# Fitting a nanobody to a Bacteroidota toxin

The surface this nanobody covers on its target, a toxin from Bacteroidota, is mostly helical, with a short stretch of strand near the N-terminus. Aromatic side chains lie among polar and acidic ones.

Target sequence: MANYKLTNKAVEDLSKIWNNTFEVWSEKQADKYYNELIYNCEEIGENPELGKNYEGISKQLLGMKANRHIIFYRTESENYVEITRILHERMDLKTRIKK

Starting nanobody: QVQLQESGGGLVQAGGSLRLSCAASGNISLLNAMGWYRQAPGKEREFVAGINQGGSTKYADSVKGRFTISRDNAKNTVYLQMNSLKPEDTAVYYCAVVIIVRNTRPPLRRYWGQGTQVTVSS

The predicted pose of the binder on its target:
Amino acid sequence: MANYKLTNKAVEDLSKIWNNTFEVWSEKQADKYYNELIYNCEEIGENPELGKNYEGISKQLLGMKANRHIIFYRTESENYVEITRILHERMDLKTRIKK
Amino acid sequence: QVQLQESGGGLVQAGGSLRLSCAASGNISLLNAMGWYRQAPGKEREFVAGINQGGSTKYADSVKGRFTISRDNAKNTVYLQMNSLKPEDTAVYYCAVVIIVRNTRPPLRRYWGQGTQVTVSS
Repeated sequence: MANYKLTNKAVEDLSKIWNNTFEVWSEKQADKYYNELIYNCEEIGENPELGKNYEGISKQLLGMKANRHIIFYRTESENYVEITRILHERMDLKTRIKK
Repeated sequence: QVQLQESGGGLVQAGGSLRLSCAASGNISLLNAMGWYRQAPGKEREFVAGINQGGSTKYADSVKGRFTISRDNAKNTVYLQMNSLKPEDTAVYYCAVVIIVRNTRPPLRRYWGQGTQVTVSS
């Protein structure tokens, strides 16, 4: 039902988040937090208007806060969502996204 | 598809040592983490040790100081050096991996080995 895809950079972001959560907390917490992020990606795919406008950073960019991270995305022409980045809320978002 | 090849289990006297290994192969983009779980008869599967992509390690309290996990990234292989073994360590030991598989949803996948028996006799 919900249609979304993750860019290669977004997949790498998820991997880094999982690894960092493992390092700081545990494998169990890494799995839990990863599943929360995936759940939010699915919610975005079903209801893309949930996110906030981040066009000050990049054209047509939307973002939805999920715990301590922001899931960045754009709506595609086929009514699909492309998840472009998943970044910690305290990161320098402009620098990380301008690529 | 991902394949896990476990080895190194067996029968050993209390106080002895064993070294388990697990090699991962197949459709793998990135080995995010590798580790070991164990399950004794009548008990739930429990975490033993894990090592992530960056080499950070975690251990269950019951094995700290006796077990050492390491990985060889060139061979996609994880090792568990088990020293000072106790009868309470008797269990089936399962290799587990967390990998990235691109072009799937979700991209992170967990795979389990078939298990290898470790028996520690008194």

Residues are numbered sequentially along each chain, not by an antibody scheme. Every structure and outcome here comes from computation, and none from an assay. Each design edits the current lead, initially the starting nanobody, and its edits carry forward only if it takes the lead.

## R105M and L108Q

Are R105M and L108Q likely to strengthen binding?

No, they are predicted to weaken it. In CDR3, methionine lies along target Y4, K5 and L6 but lacks arginine's hydrogen bond to the Y4 backbone. Glutamine keeps leucine's contacts with target W18 and Y34, though a polar amide may suit those rings less well. Either edit could be responsible.

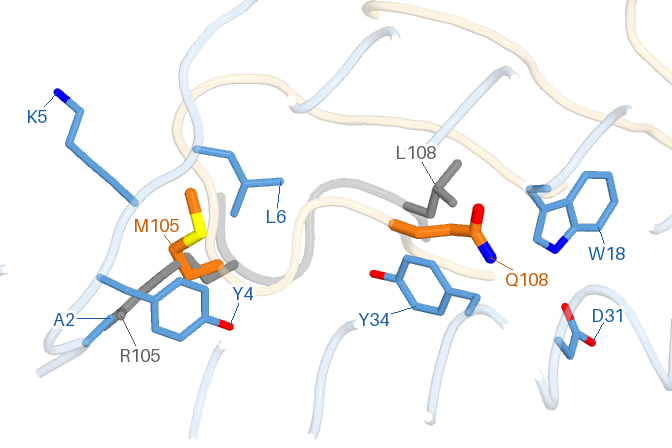
L108Q and R105M, with old side chains gray and new ones orange, beside target Y4, W18 and Y34 in blue. The close-ups each come from a single predicted structure, whose polar contacts are dashed; only those that persist from model to model count as bonds in the text.

## L30Y and L108V

How do L30Y and L108V change affinity for the target?

They are expected to lower it sharply. Beforehand, L30 in CDR1 only grazes target S15, while binder L108 rests against target W18 and Y34. The edited nanobody cannot be placed reliably, so there are no new contacts to explain the drop.

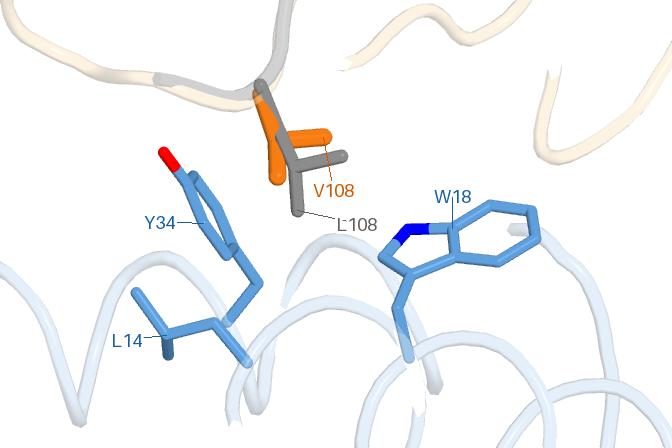
L108V with target L14, W18 and Y34.

## N52G and Q53R

What consequence do N52G and Q53R have for binding?

Predicted binding becomes much weaker. In CDR2, N52 hydrogen-bonds to target E23 and the N19 backbone and leans on F22, whereas glycine hardly reaches them. Arginine at 53 bonds to target S15 and, through its backbone, to N19, which may be poor compensation.

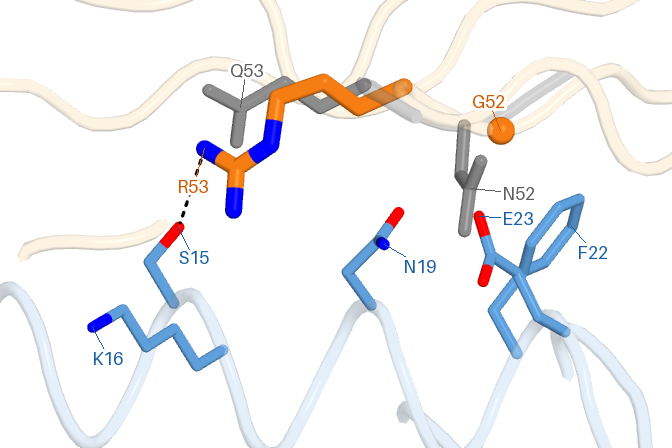
N52G and Q53R near target S15, N19, F22 and E23.

## K58V and L108H

Should K58V and L108H tighten binding?

No, a large loss is predicted. In the current lead, K58 in CDR2 lies across target F22 and E23 and bonds to the E23 backbone. Valine is shorter and has no side-chain donor, and histidine makes position 108 more polar. No dependable pose emerges, so the cause stays open.

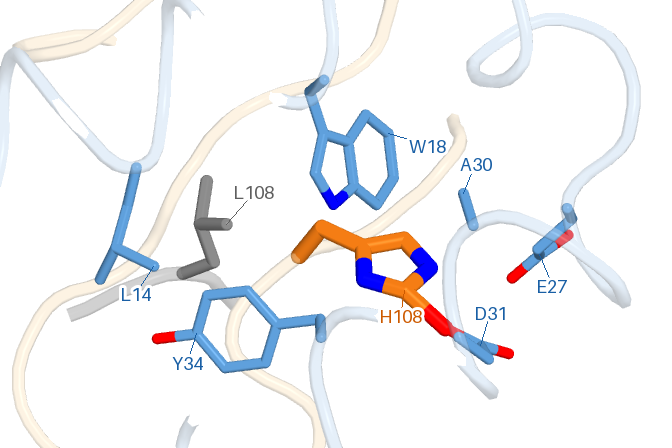
L108H among target W18, D31 and Y34.

## N32E and L108K

What do N32E and L108K do to affinity?

They lower it in the model. Glutamate in CDR1 preserves the hydrogen bonds to target S15 and N19, although binder Q53 loses its own to N19. Lysine at 108 gains a salt bridge to target D31 but leaves W18, suggesting that charge pairing may not replace packing here.

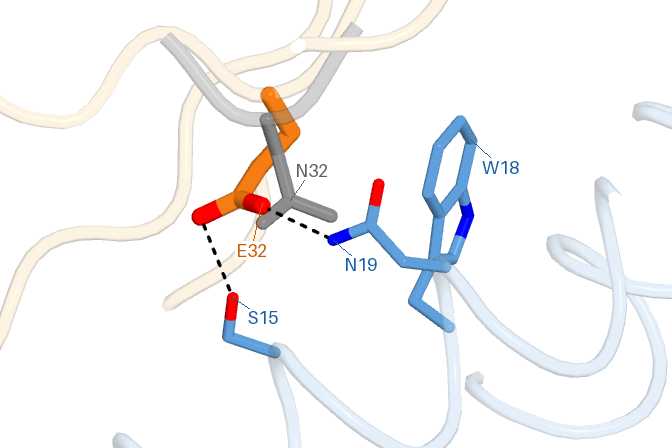
N32E beside target S15, W18 and N19.

## K58H and R105H

What happens to binding with K58H and R105H?

It is predicted to weaken. Histidine at 58 stays on target F22 and bonds to its backbone, but lets go of E23. Histidine at 105 touches target A2 and Y4 without arginine's bond to the Y4 backbone. The shorter reach at 58 is one plausible cost.

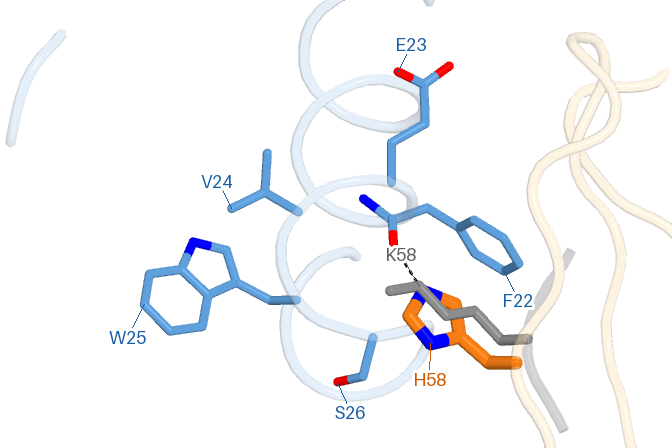
K58H beside target F22 and E23.

## N32L and G54R

Are N32L and G54R likely to strengthen binding?

Yes, the predicted gain is large, and this design becomes the current lead. Leucine gives up hydrogen bonds to target S15 and N19 but offers a nonpolar surface to S15 and W18. In CDR2, where glycine has no lasting contact, arginine adds a hydrogen bond to target N20 and a salt bridge to E23. Both edits plausibly help, though their shares cannot be separated.

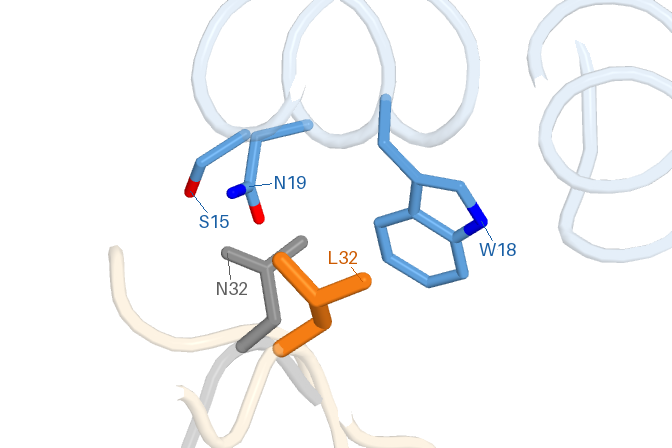
N32L with target S15, W18 and N19.

## R54G and I99L

How do R54G and I99L change affinity?

Computed affinity falls steeply. Returning to glycine removes the links to target N20 and E23. Position 99 in CDR3 makes no consistent contact with either side chain, so the missing arginine is the likelier cause, although neighbouring binder I100 also loses its packing on target S15 and Y34.

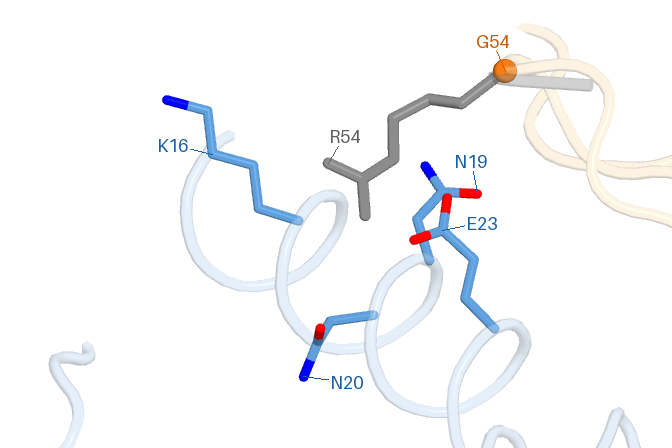
R54G near target N20 and E23.

## S56R and L108V

What follows for binding from S56R and L108V?

It is expected to become much weaker. Arginine in CDR2 extends serine's contact with target E23 to F22. Leucine at 108 spans target W18, D31 and Y34 in the current lead, while valine reaches only Y34 and may be too short to fill the space.

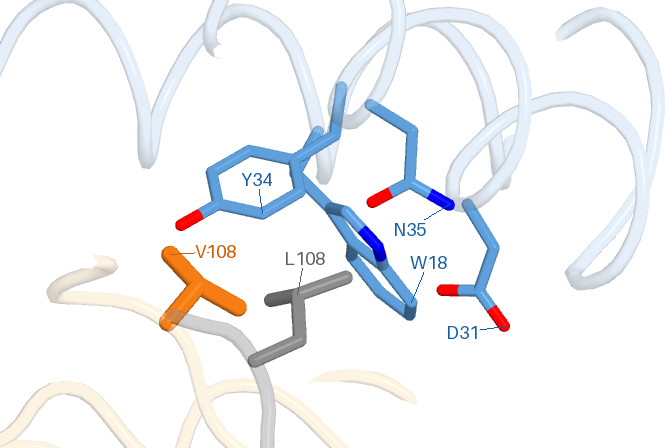
L108V with target W18, D31 and Y34.

## R54Y and L108E

Should R54Y and L108E improve binding?

No, modelled binding is far weaker. Tyrosine rests on target N19, abandoning arginine's bonds to N20 and E23. Glutamate at 108 loses target W18 and brings a negative charge close to D31. Both edits appear to make the binder a poorer match for these acidic residues.

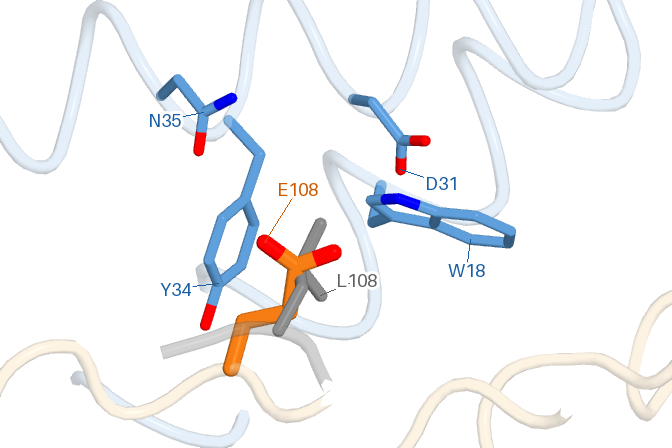
L108E with target W18, D31 and Y34.

## N52H and Q53R

How does affinity respond to N52H and Q53R?

A steep fall is predicted. Histidine touches target N19 but loses asparagine's hydrogen bonds to N19 and E23 and its contact with F22. Position 53, previously just brushing target N19, now pairs with E12. Binder R54 turns there too, away from target N20 and E23, suggesting that CDR2 sits less favorably despite its new salt bridges.

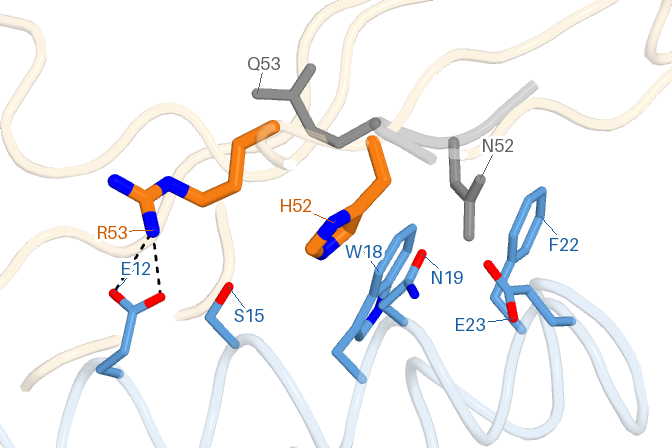
N52H and Q53R near target E12, N19, F22 and E23.

## L32F and R54A

What consequence do L32F and R54A have for binding?

Predicted binding becomes much weaker. Phenylalanine retains leucine's contacts with target S15 and W18 and adds N19, while binder N52 loses its bond to N19. Alanine cannot reproduce arginine's bonds to target N20 and E23. That loss might suffice, so phenylalanine's own effect is unclear.

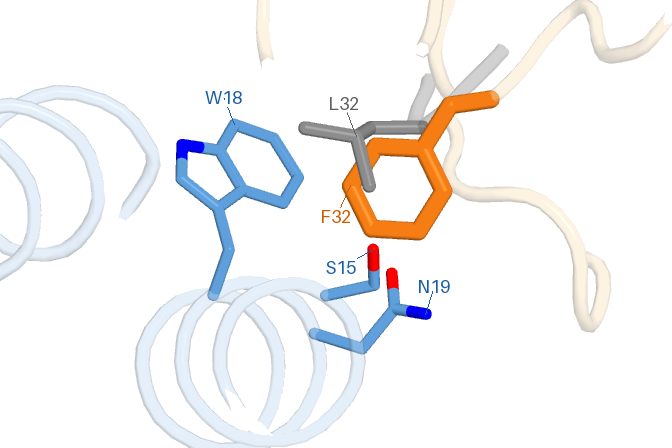
L32F beside target S15, W18 and N19.

## R105G and R110Y

Are R105G and R110Y likely to strengthen binding?

Yes, stronger binding is predicted, and both CDR3 edits join the current lead. Glycine sheds arginine's packing on target A2 and Y4 and its salt bridge to E42, but makes a backbone hydrogen bond to Y4. Its flexibility may help the loop settle, as binder T104 now meets target A2 and binder P106 meets target L14. Tyrosine replaces salt bridges to target E27 and D31 with hydrogen bonds and packing. Neither edit is tested alone.

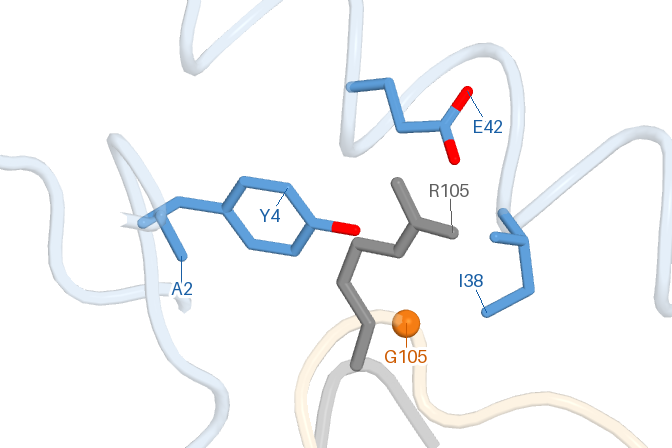
R105G near target A2, Y4 and E42.

## K58Y and L108F

How do K58Y and L108F change affinity?

They are expected to lower it greatly. Tyrosine keeps target F22 but trades E23 for W25 and S26. Phenylalanine keeps target W18 and Y34 and shifts from D31 toward L14 and S15, while binder V98 and I100 lose their packing. The larger ring may crowd out its neighbours.

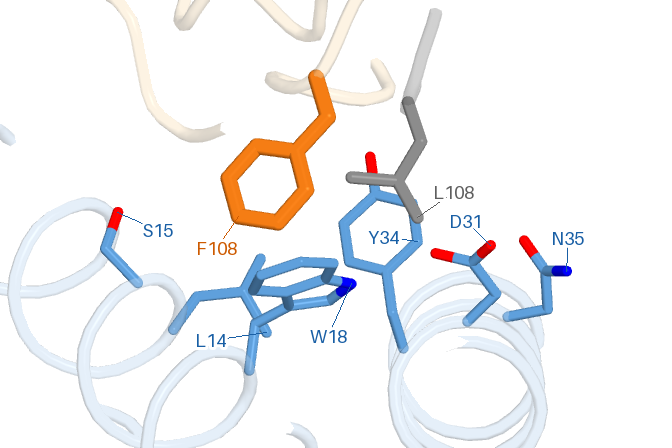
L108F among target L14, S15, W18 and Y34.

## G50E and L108A

What happens to binding with G50E and L108A?

It is predicted to become far weaker, and no trustworthy pose results. Before editing, G50 in CDR2 skims target F22, and binder L108 covers target W18, D31 and Y34. Glutamate might lack room and alanine might leave a gap, but both ideas are conjecture.

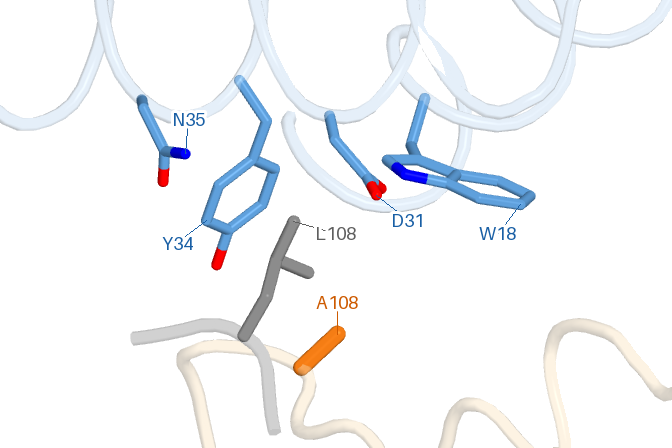
L108A, overlaid on the earlier design's pose, with target W18, D31 and Y34.

## V98S and I100L

Should V98S and I100L tighten binding?

No, computed binding weakens greatly. Serine retains little of valine's contact with target W18. Leucine keeps isoleucine's contacts with target S15 and Y34 and adds V11, yet farther along CDR3, contacts with target A2, Y4 and L6 disappear. The original pair may help position the loop.

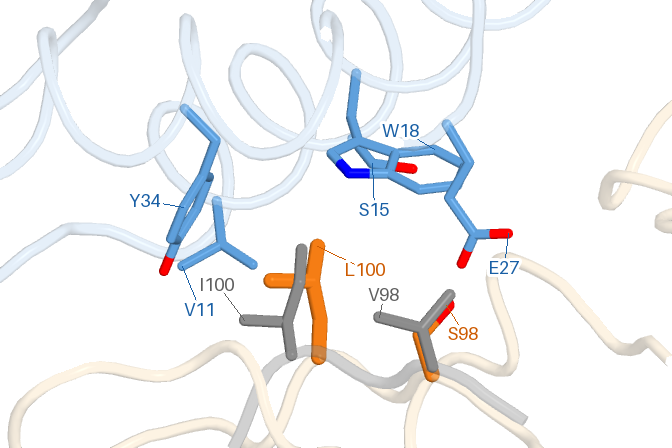
V98S and I100L near target V11, S15, W18 and Y34.

## L30I and L32K

What do L30I and L32K do to affinity?

Modelled affinity drops sharply. Isoleucine nearly loses leucine's contact with target V11. Lysine still lies against target S15 and W18 and adds a bond to S15, but binder N52 loses its bond to target N19. An unpaired charge beside the tryptophan may be costly, as may the looser fit at 30.

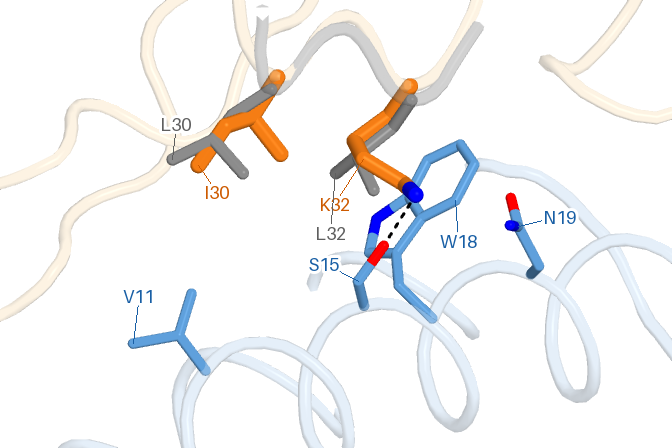
L30I and L32K beside target V11, S15 and W18.

## P106E and Y110M

What follows for binding from P106E and Y110M?

It is expected to become much weaker. In the current lead, proline nestles against target L6 and L14 and its backbone bonds to Y34, while binder Y110 bonds to target E27 and D31. The edits put charge at a nonpolar site and remove a hydroxyl, but the resulting pose is too uncertain to support either explanation.

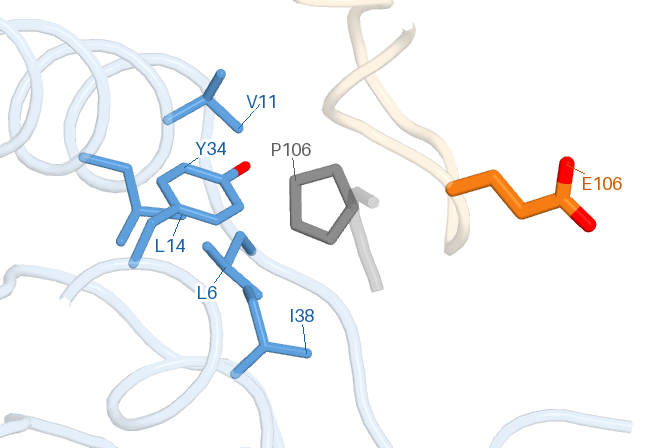
P106E, overlaid on the earlier design's pose, with target L6, L14 and Y34.

## V98D and Y110R

Are V98D and Y110R likely to strengthen binding?

No, they are predicted to weaken it greatly. Arginine restores salt bridges to target E27 and D31 in place of tyrosine's hydrogen bonds and packing. Aspartate gives up valine's contact with target W18 and sits close to those same acids, so repulsion probably contributes.

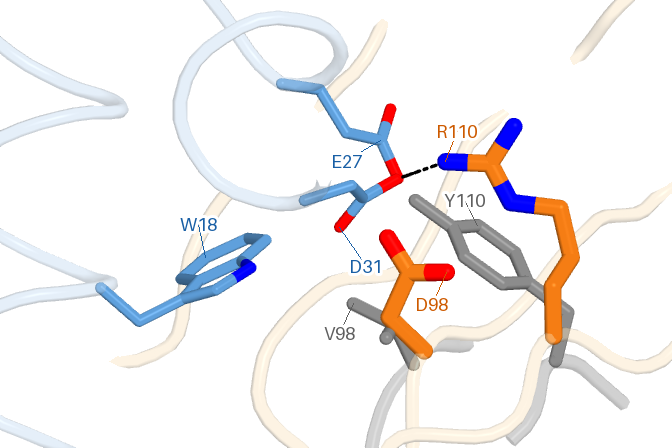
V98D and Y110R near target W18, E27 and D31.

## What this target wants from a binder

The best design overall carries N32L, G54R, R105G and R110Y. Its interface is modelled with confidence, and its predicted binding is far stronger than the starting nanobody's.

Final sequence: QVQLQESGGGLVQAGGSLRLSCAASGNISLLLAMGWYRQAPGKEREFVAGINQRGSTKYADSVKGRFTISRDNAKNTVYLQMNSLKPEDTAVYYCAVVIIVRNTGPPLRYYWGQGTQVTVSS

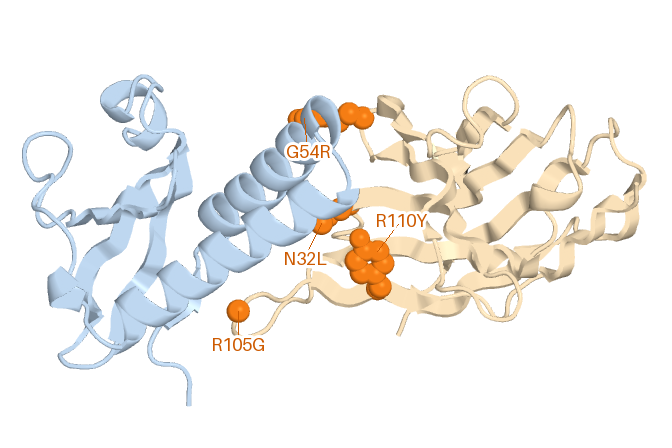
The whole final complex, target pale blue and binder pale orange, with side chains that differ from the start as orange spheres.

Because the edits come in pairs, preferences at single positions are inferences. Around target W18 and Y34, the predictions favor medium-sized nonpolar side chains: binder L32, V98, I100 and L108. Every design replacing L108 fares worse, whether the substitute is smaller, larger, polar or charged.

Along target N19 to E23, they favor polar partners with suitable reach: binder N52, R54 and K58. In CDR3, they favor G105 and P106 against the target's strand, together with Y110 bonding to target E27 and D31.

They argue against acids at binder 98 or 108, charge at 32 or 106, and new contacts that displace existing packing or draw CDR2 away from target E23.